Tuning a nanobody against a RelE/ParE family toxin

The starting design is a 116-residue nanobody that sets all three of its CDR loops against a mostly helical face of its target, a RelE/ParE family toxin from a type II toxin-antitoxin system of Photobacterium leiognathi. Nothing here comes from experiment: the structures and the effects on binding are all computed.

Target sequence: MSNTVFYTKTFNNTVDERINHLSQWNDKNSVIDKILTLIGKFEDNVTANPTMYAISPELLDIGHSGVRVFKHDGFKVLYKYDDVDNTIHALLLISDKQDLVKSLIEHCLIYR

Starting nanobody: QVQLVESGGGLVQPGGRLRLSCAASGFKSKNYLVQWYRQSPGTERELVAAIILGVGITDYGDSVKGRFTISRDNAKTTVYLEMNSLKPEDTATYYCSAYKDGKYYWGRGTQVTVSS

The predicted pose of the binder on its target:
């Protein structure tokens, strides 16, 4: 049985936000292609080994257990792994410069 | 080799509906941009709808919002364009396009004709 990746609405919103931000200085289709290449690397790594990446101590400290962080090429993907049904849920795409806690609050993951 | 094959075009009366299909093969990943374009003789190609395949984010041209829906199958090998409330001005050749790794890929097109 292989691991399956699901993308939350919040994740898709953060992808769209990143595309719009980067498209201010770059061709939009090129930006989309680069972000999708990043997402593909995320998928390849987490489907092969869902627990390869550490659980975030920052998010655990504020009551969000089990959130892991994939880092690549100046970006982070926050995800959870459910080992009962072998599912991976991508929660946020953020840049390395974005605060994990602030990003979760802005997308209502902590308070909703 | 990457291939895109459109199907589902045809003749329909105003107010009718059609579903176009774009079967994609030859990509290593399901994470690429798929777009539907259309073109009438003597006009420039117009973006109709787009879907970021893997994640499912969609977008539409202003002239088709609320009437057309882009979607994909569960295997993410086929992209659909559901066209409702069709108008004569929707008459065009519809092209499926993919953008991946800095390259555009195009299908041969499928004709949609809306006339009374």
């Amino acid at each position: 049985m292989s691991n399956t990746v699901f993308y939350t609405k919040t994740f898709n919103n953060t992808v769209d936000e990143r595309i719009n931000h980067l498209s201010q200085w770059n061709d939009k289709n090129s930006v989309i292609d680069k972000i999708l290449t990043l997402i593909g690397k995320f998928e390849d790594n987490v489907t092969a080994n869902p627990t390869m990446y550490a659980i975030s101590p920052e998010l655990l400290d504020i009551g969000h257990s089990g959130v892991r962080v994939f880092k690549h090429d100046g970006f982070k993907v926050l995800y959870k792994y459910d080992d009962v049904d072998n599912t991976i849920h991508a929660l946020l795409l953020i840049s390395d410069k974005q605060d994990l806690v602030k990003s979760l609050i802005e997308h209502c993951l902590i308070y909703r | 080799q990457v291939q895109l094959v459109e199907s589902g075009g045809g003749l329909v009366q105003p107010g009718g509906r059609l579903r176009l299909s774009c079967a994609a093969s030859g990509f290593k990943s399901k994470n690429y941009l798929v777009q539907w374009y259309r073109q009438s003789p003597g006009t420039e190609r117009e973006l109709v709808a787009a879907i970021i395949l893997g994640v499912g984010i969609t977008d539409y041209g202003d002239s088709v919002k609320g009437r057309f829906t882009i979607s994909r199958d569960n295997a993410k090998t086929t992209v659909y364009l559901e066209m409702n409330s069709l108008k004569p001005e929707d008459t065009a050749t519809y092209y499926c396009s993919a953008y991946k790794d800095g390259k555009y890929y195009w299908g041969r097109g499928t004709q949609v004709t809306v006339s009374s």

Residues are numbered sequentially along each chain, with no antibody scheme. In CDR1, Asn31 lies against target Leu36 and hydrogen bonds to target Glu43, while Leu33 rests on target Asn29 and Ile32. In CDR2, Ile52 meets target Ile32 and Leu36, and Val55 and Ile57 cover target Tyr7, Asn12 and Val15. In CDR3, Tyr99, Asp101, Gly102 and Tyr104 gather around target Asn29, Ser30 and Asp33. Each step makes one mutation in the incumbent, the best design so far.

What happens when N31D puts a charge into CDR1? The mutation is predicted to be deleterious, and the starting design stays. Binder Asn31 donates a hydrogen bond to target Glu43, whereas the aspartate variant cannot be placed reliably on the toxin. Aspartate has nearly the same shape but lacks the amide donor, and it would plausibly repel the glutamate.

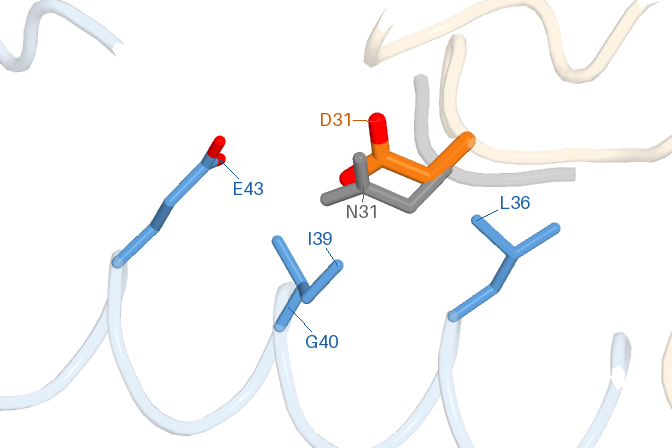
N31D is shown with the old side chain in gray, the new one in orange, and target Leu36, Ile39, Gly40 and Glu43 in blue. Only one of the repeated predictions is pictured each time, with dashes for its possible hydrogen bonds; the discussion ignores those that don't recur across predictions.

Does it matter if G54P stiffens CDR2? The predicted effect is neutral, so the incumbent is unchanged. Binder Gly54 only grazes target Tyr7, and proline settles against that ring, but the hydrogen bond from binder Asn31 to target Glu43 disappears. The gain and the loss may offset each other.

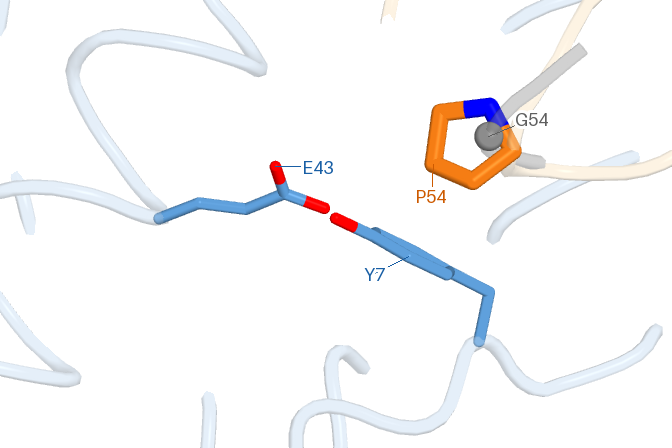
G54P appears with target Tyr7 and Glu43.

How about Y32D, which trades an aromatic ring in CDR1 for a small acid? This is a poorer predicted binder and is set aside. Binder Tyr32 makes only marginal contact with target Leu36, yet with aspartate no dependable complex emerges. So faint a contact hardly explains the result, and the ring may instead help to support the loop.

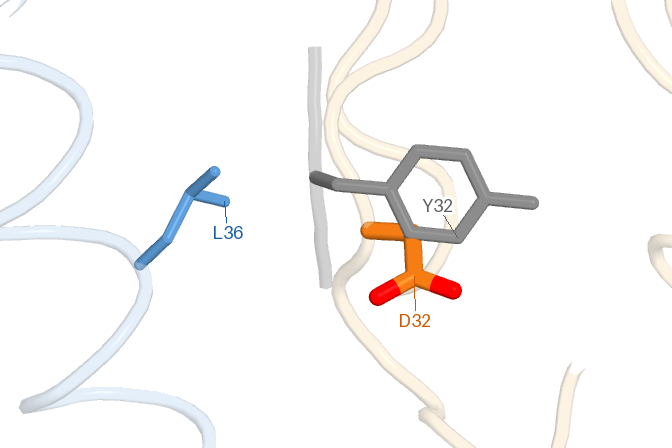
A close-up shows Y32D and target Leu36.

What does K100Q do by removing a positive charge from CDR3? It is predicted to be deleterious, and lysine stays. Binder Lys100 sits at the fringe of target Asp33 and Thr37, and the glutamine variant has no clear binding position. Perhaps lysine eases the repulsion between target Asp33 and the nearby binder Asp101, which a neutral amide would do less well.

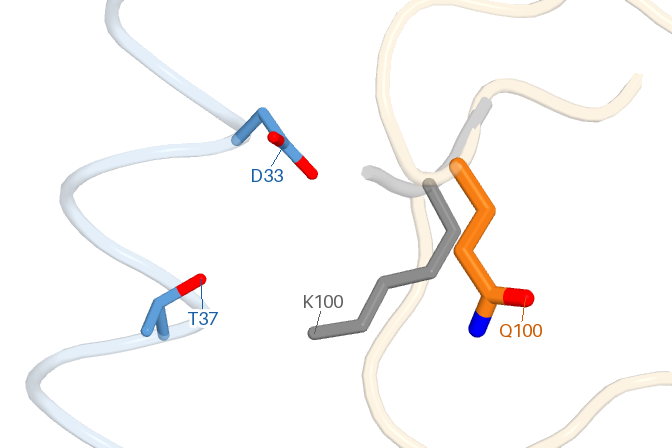
K100Q is drawn with target Asp33 and Thr37.

Suppose I57M puts a longer, more flexible side chain into CDR2: what follows? The prediction is neutral, and the mutation is not kept. Binder Ile57 lies on target Asn12 and Val15, and methionine extends that reach to Asp16. Elsewhere, binder Val55 picks up target Phe11, and binder Tyr99 gains contact with target Ile32 and a hydrogen bond to Asp33. However, binder Ile52 leaves target Ile32 and Leu36, and binder Asn31 loses its bond to target Glu43. The contacts shift without an evident net gain.

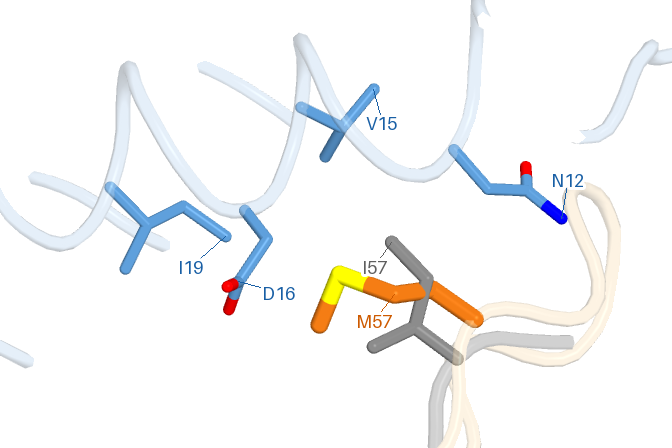
I57M is shown with target Asn12, Val15, Asp16 and Ile19.

What comes of adding a single methyl group to CDR2 with G54A? The mutation is predicted to be beneficial, and this variant becomes the incumbent. Where glycine skims target Tyr7, alanine also brushes Ile39 and Glu43. Binder Asn31 switches its hydrogen bond from target Glu43 to the backbone of target Leu36. Binder Tyr99 gains contact with target Ile32 and a hydrogen bond to Asp33, while binder Ile52 releases target Ile32 and Leu36. Several of these shifts also accompany the neutral I57M, so they are an incomplete explanation. Alanine may steady the loop without constraining it as proline does.

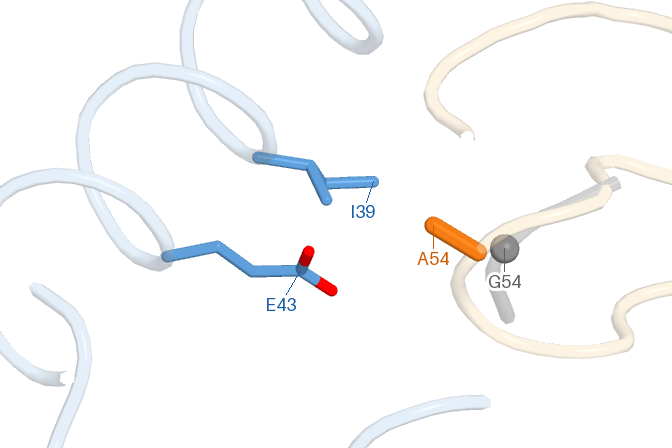
This view shows G54A with target Ile39 and Glu43.

What if Y104G removes a side chain from CDR3 altogether? The result is a far poorer predicted binder, and the G54A design remains the incumbent. Binder Tyr104 hydrogen bonds to target Asn29, and with glycine there the nanobody finds no convincing fit. Losing the ring as well as the bond probably leaves CDR3 less well supported and more mobile.

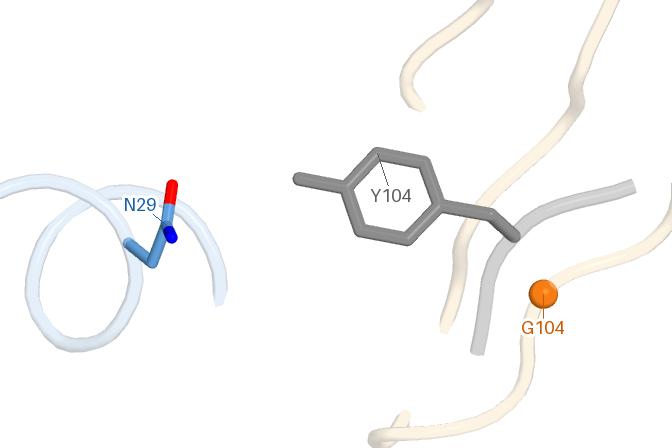
Y104G is pictured with target Asn29.

How does CDR2 respond when V55T swaps a methyl for a hydroxyl? Predicted binding is about the same, and the incumbent holds. Like valine, threonine rests against target Tyr7 and Ile39 and forms a backbone hydrogen bond with target Asn12. The two are alike in size and branching, which suggests that shape counts for more here than a modest change in polarity.

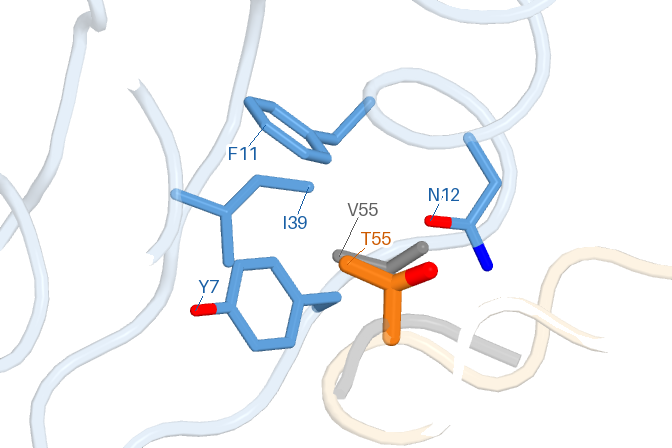
V55T appears with target Tyr7, Phe11, Asn12 and Ile39.

And what of L33S, which puts a small polar residue into CDR1? It is predicted to be strongly deleterious, so leucine is retained. In the incumbent, binder Leu33 presses against target Ile32, but the serine variant yields no trustworthy arrangement of the two proteins. Serine is probably too short and too polar to replace this hydrophobic contact.

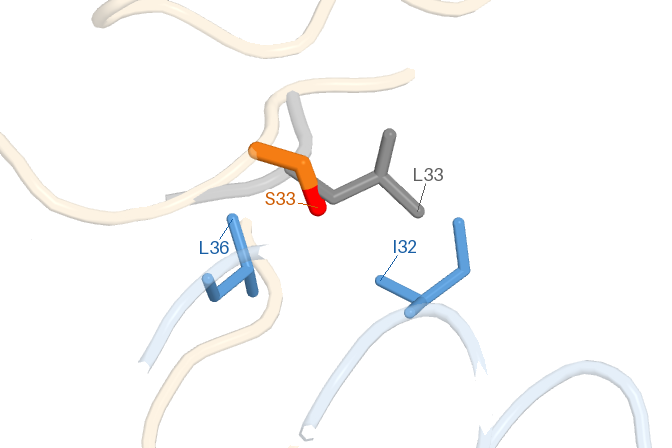
The L33S variant is laid onto the earlier design's pose, with target Ile32 and Leu36 drawn.

How does the design fare with Y32I, an aliphatic replacement for the CDR1 tyrosine? It is a poorer predicted binder and is dropped. Either side chain only brushes target Leu36, so the contact changes lie elsewhere. Binder Asn31 trades side-on contact with target Leu36 for Ile39, binder Ile57 reaches target Asp16, and binder Asp59 forms a salt bridge with target Lys28. Meanwhile binder Val55 loses target Ile39, and binder Tyr99 loses target Asn29. With both aspartate and isoleucine disfavored, the tyrosine seems to have a structural role that hydrophobicity alone cannot fill.

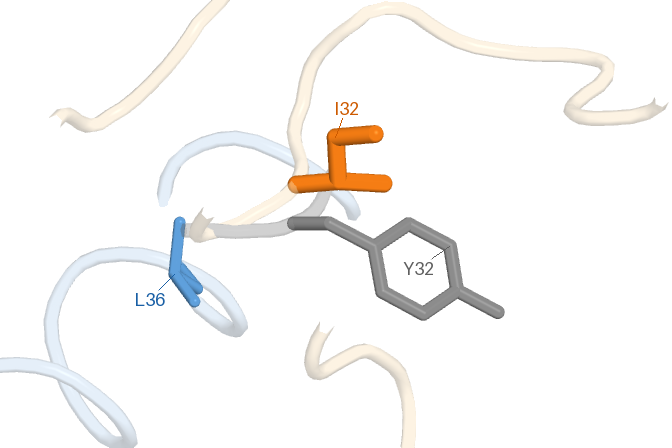
Y32I is seen up close with target Leu36.

What happens to CDR3 when G102P replaces its glycine with proline? Predicted binding is far poorer, and the incumbent stands. Binder Gly102 by now lies just at the edge of target Asp33, and the proline variant has no well-defined place on the toxin. Proline restricts backbone angles and removes the backbone NH, either of which could disturb this turn.

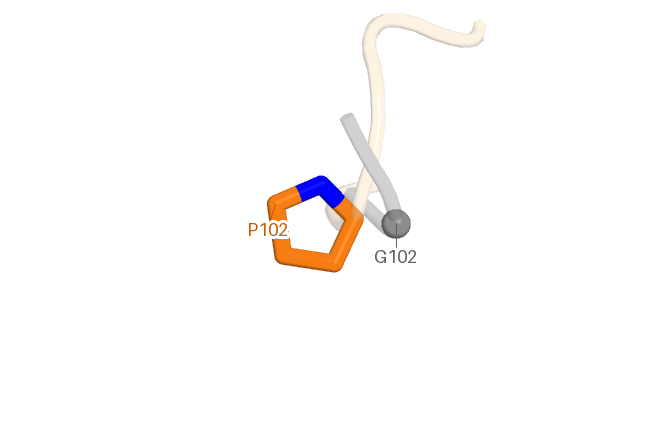
The G102P variant is overlaid on the earlier design's pose, with no target residue close enough to be drawn.

What does one more carbon do in CDR2, as in V55I? It gives a better predicted binder, which takes over as the incumbent and carries G54A with it. Binder Ile55 keeps valine's contacts with target Tyr7 and Ile39 and the backbone hydrogen bond to Asn12, and it also reaches target Val15. Since the valine-sized threonine is neutral, the likely benefit is a fuller fit to this hydrophobic patch.

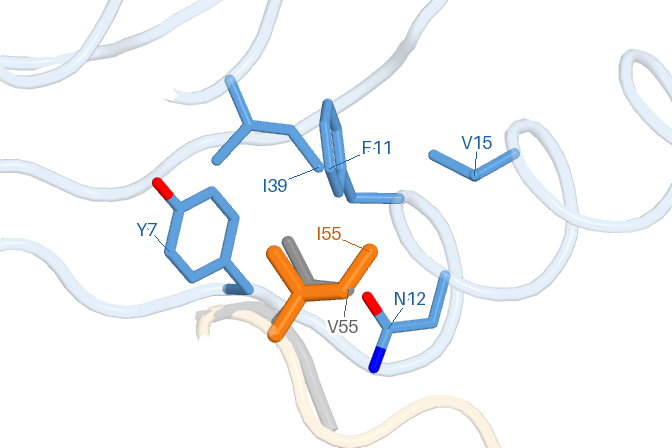
V55I is drawn with target Tyr7, Phe11, Asn12, Val15 and Ile39.

What is the effect of N31P, a proline in CDR1? The mutation is predicted to be deleterious and is not carried forward. Binder Asn31 hydrogen bonds to the backbone of target Leu36, whereas proline makes no lasting contact with the toxin, and the nanobody sits differently. Proline cannot donate a hydrogen bond, and it may also reshape the loop.

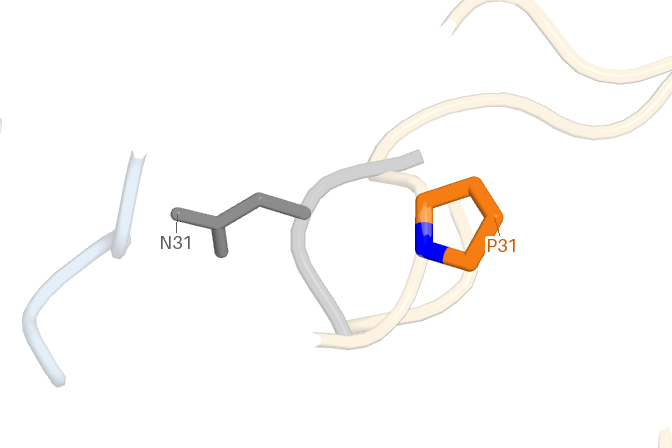
N31P is shown with the old binder laid onto the new pose and no target residue near enough to be drawn.

How does a small polar side chain compare at the same position, with N31T? This variant is also a poorer predicted binder, so asparagine stays. Threonine lies against target Ile39 and Gly40, but the hydrogen bond to the backbone of target Leu36 is gone. Taken together, aspartate, proline and threonine suggest that this position depends on the reach and donor geometry of asparagine's amide.

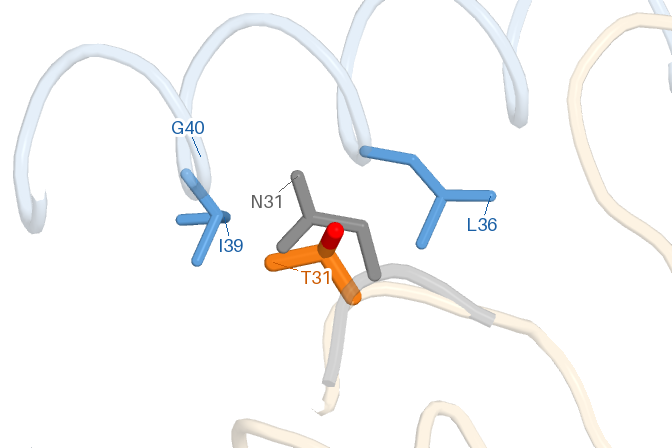
A close-up shows N31T with target Leu36, Ile39 and Gly40.

Does moving a branch point in CDR2 matter, as I57L does? The change is predicted to be beneficial, and it joins G54A and V55I in a new incumbent. Leucine touches the same target residues as isoleucine, namely Asn12, Val15 and Asp16. The difference appears at binder Ile55, which now also nestles against target Phe11 and Asn12. Leucine's shape may let its neighbor settle more closely. The neutral methionine comes from a design that still has Gly54 and Val55, so the two replacements are not strictly comparable.

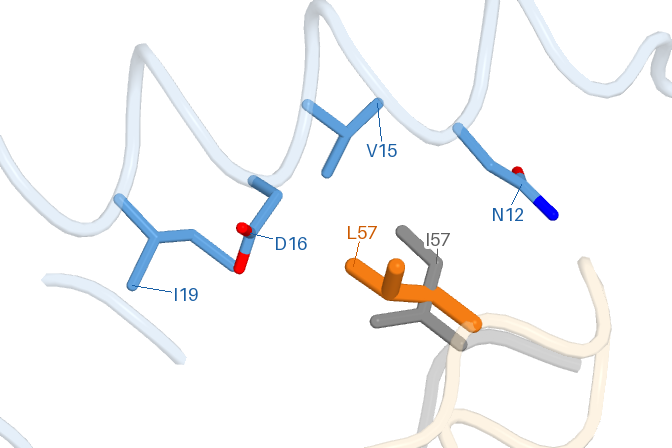
I57L is pictured with target Asn12, Val15, Asp16 and Ile19.

What if G102M gives the CDR3 glycine a long side chain? The mutation is predicted to be neutral, and glycine is kept. Where binder Gly102 scarcely meets target Asp33, methionine forms a backbone hydrogen bond with it, for no apparent advantage. There seems to be room for a side chain here, which points to backbone constraints as the trouble with proline.

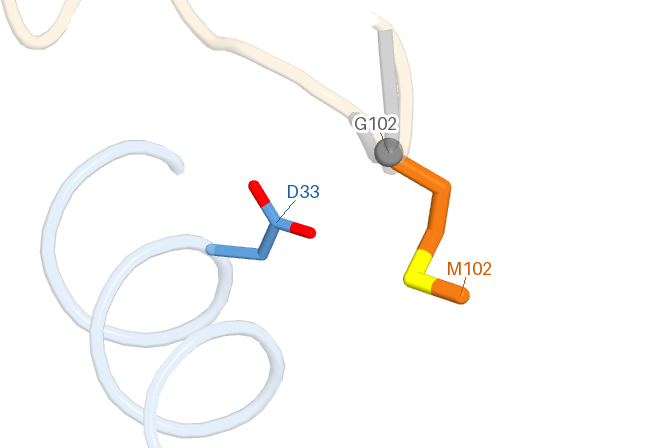
G102M appears with target Asp33.

The best design overall carries G54A, V55I and I57L, all in CDR2. It is a far better predicted binder than the starting nanobody, and its interface is modelled with confidence.

Final nanobody: QVQLVESGGGLVQPGGRLRLSCAASGFKSKNYLVQWYRQSPGTERELVAAIILAIGLTDYGDSVKGRFTISRDNAKTTVYLEMNSLKPEDTATYYCSAYKDGKYYWGRGTQVTVSS

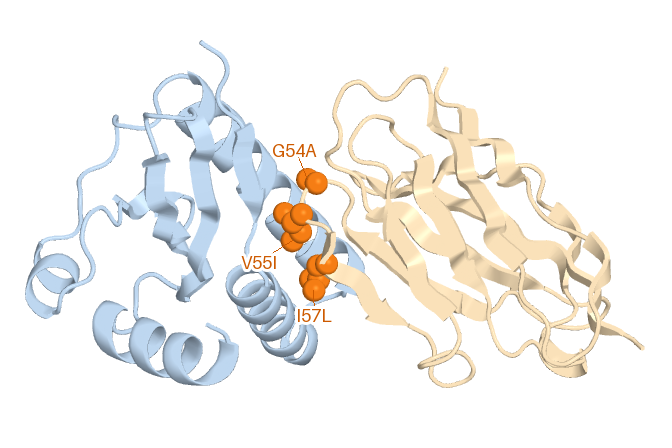
The whole final complex is shown with the target in pale blue, the binder in pale orange and the side chains that differ from the start as orange spheres.

So what does this target want from a binder? The predictions favor closely fitted aliphatic side chains in CDR2: isoleucine at binder position 55 against target Tyr7, Phe11, Asn12, Val15 and Ile39, leucine at 57 over target Asn12, Val15 and Asp16, and alanine beside them at 54. In CDR1, they favor Leu33 on target Ile32 and Asn31 hydrogen bonded to the backbone of target Leu36. In CDR3, the modelled interface uses Tyr99 across target Asn29, Ile32 and Asp33, along with a backbone hydrogen bond from binder Asp101 to target Asp33, although no mutation tests either position.

The predictions disfavor an acid at binder position 31 or 32, proline at 31 or 102, and a small polar residue at 33. They also favor keeping binder Tyr32, Lys100 and Tyr104, which touch the toxin only sparingly but whose tested replacements all weaken predicted binding.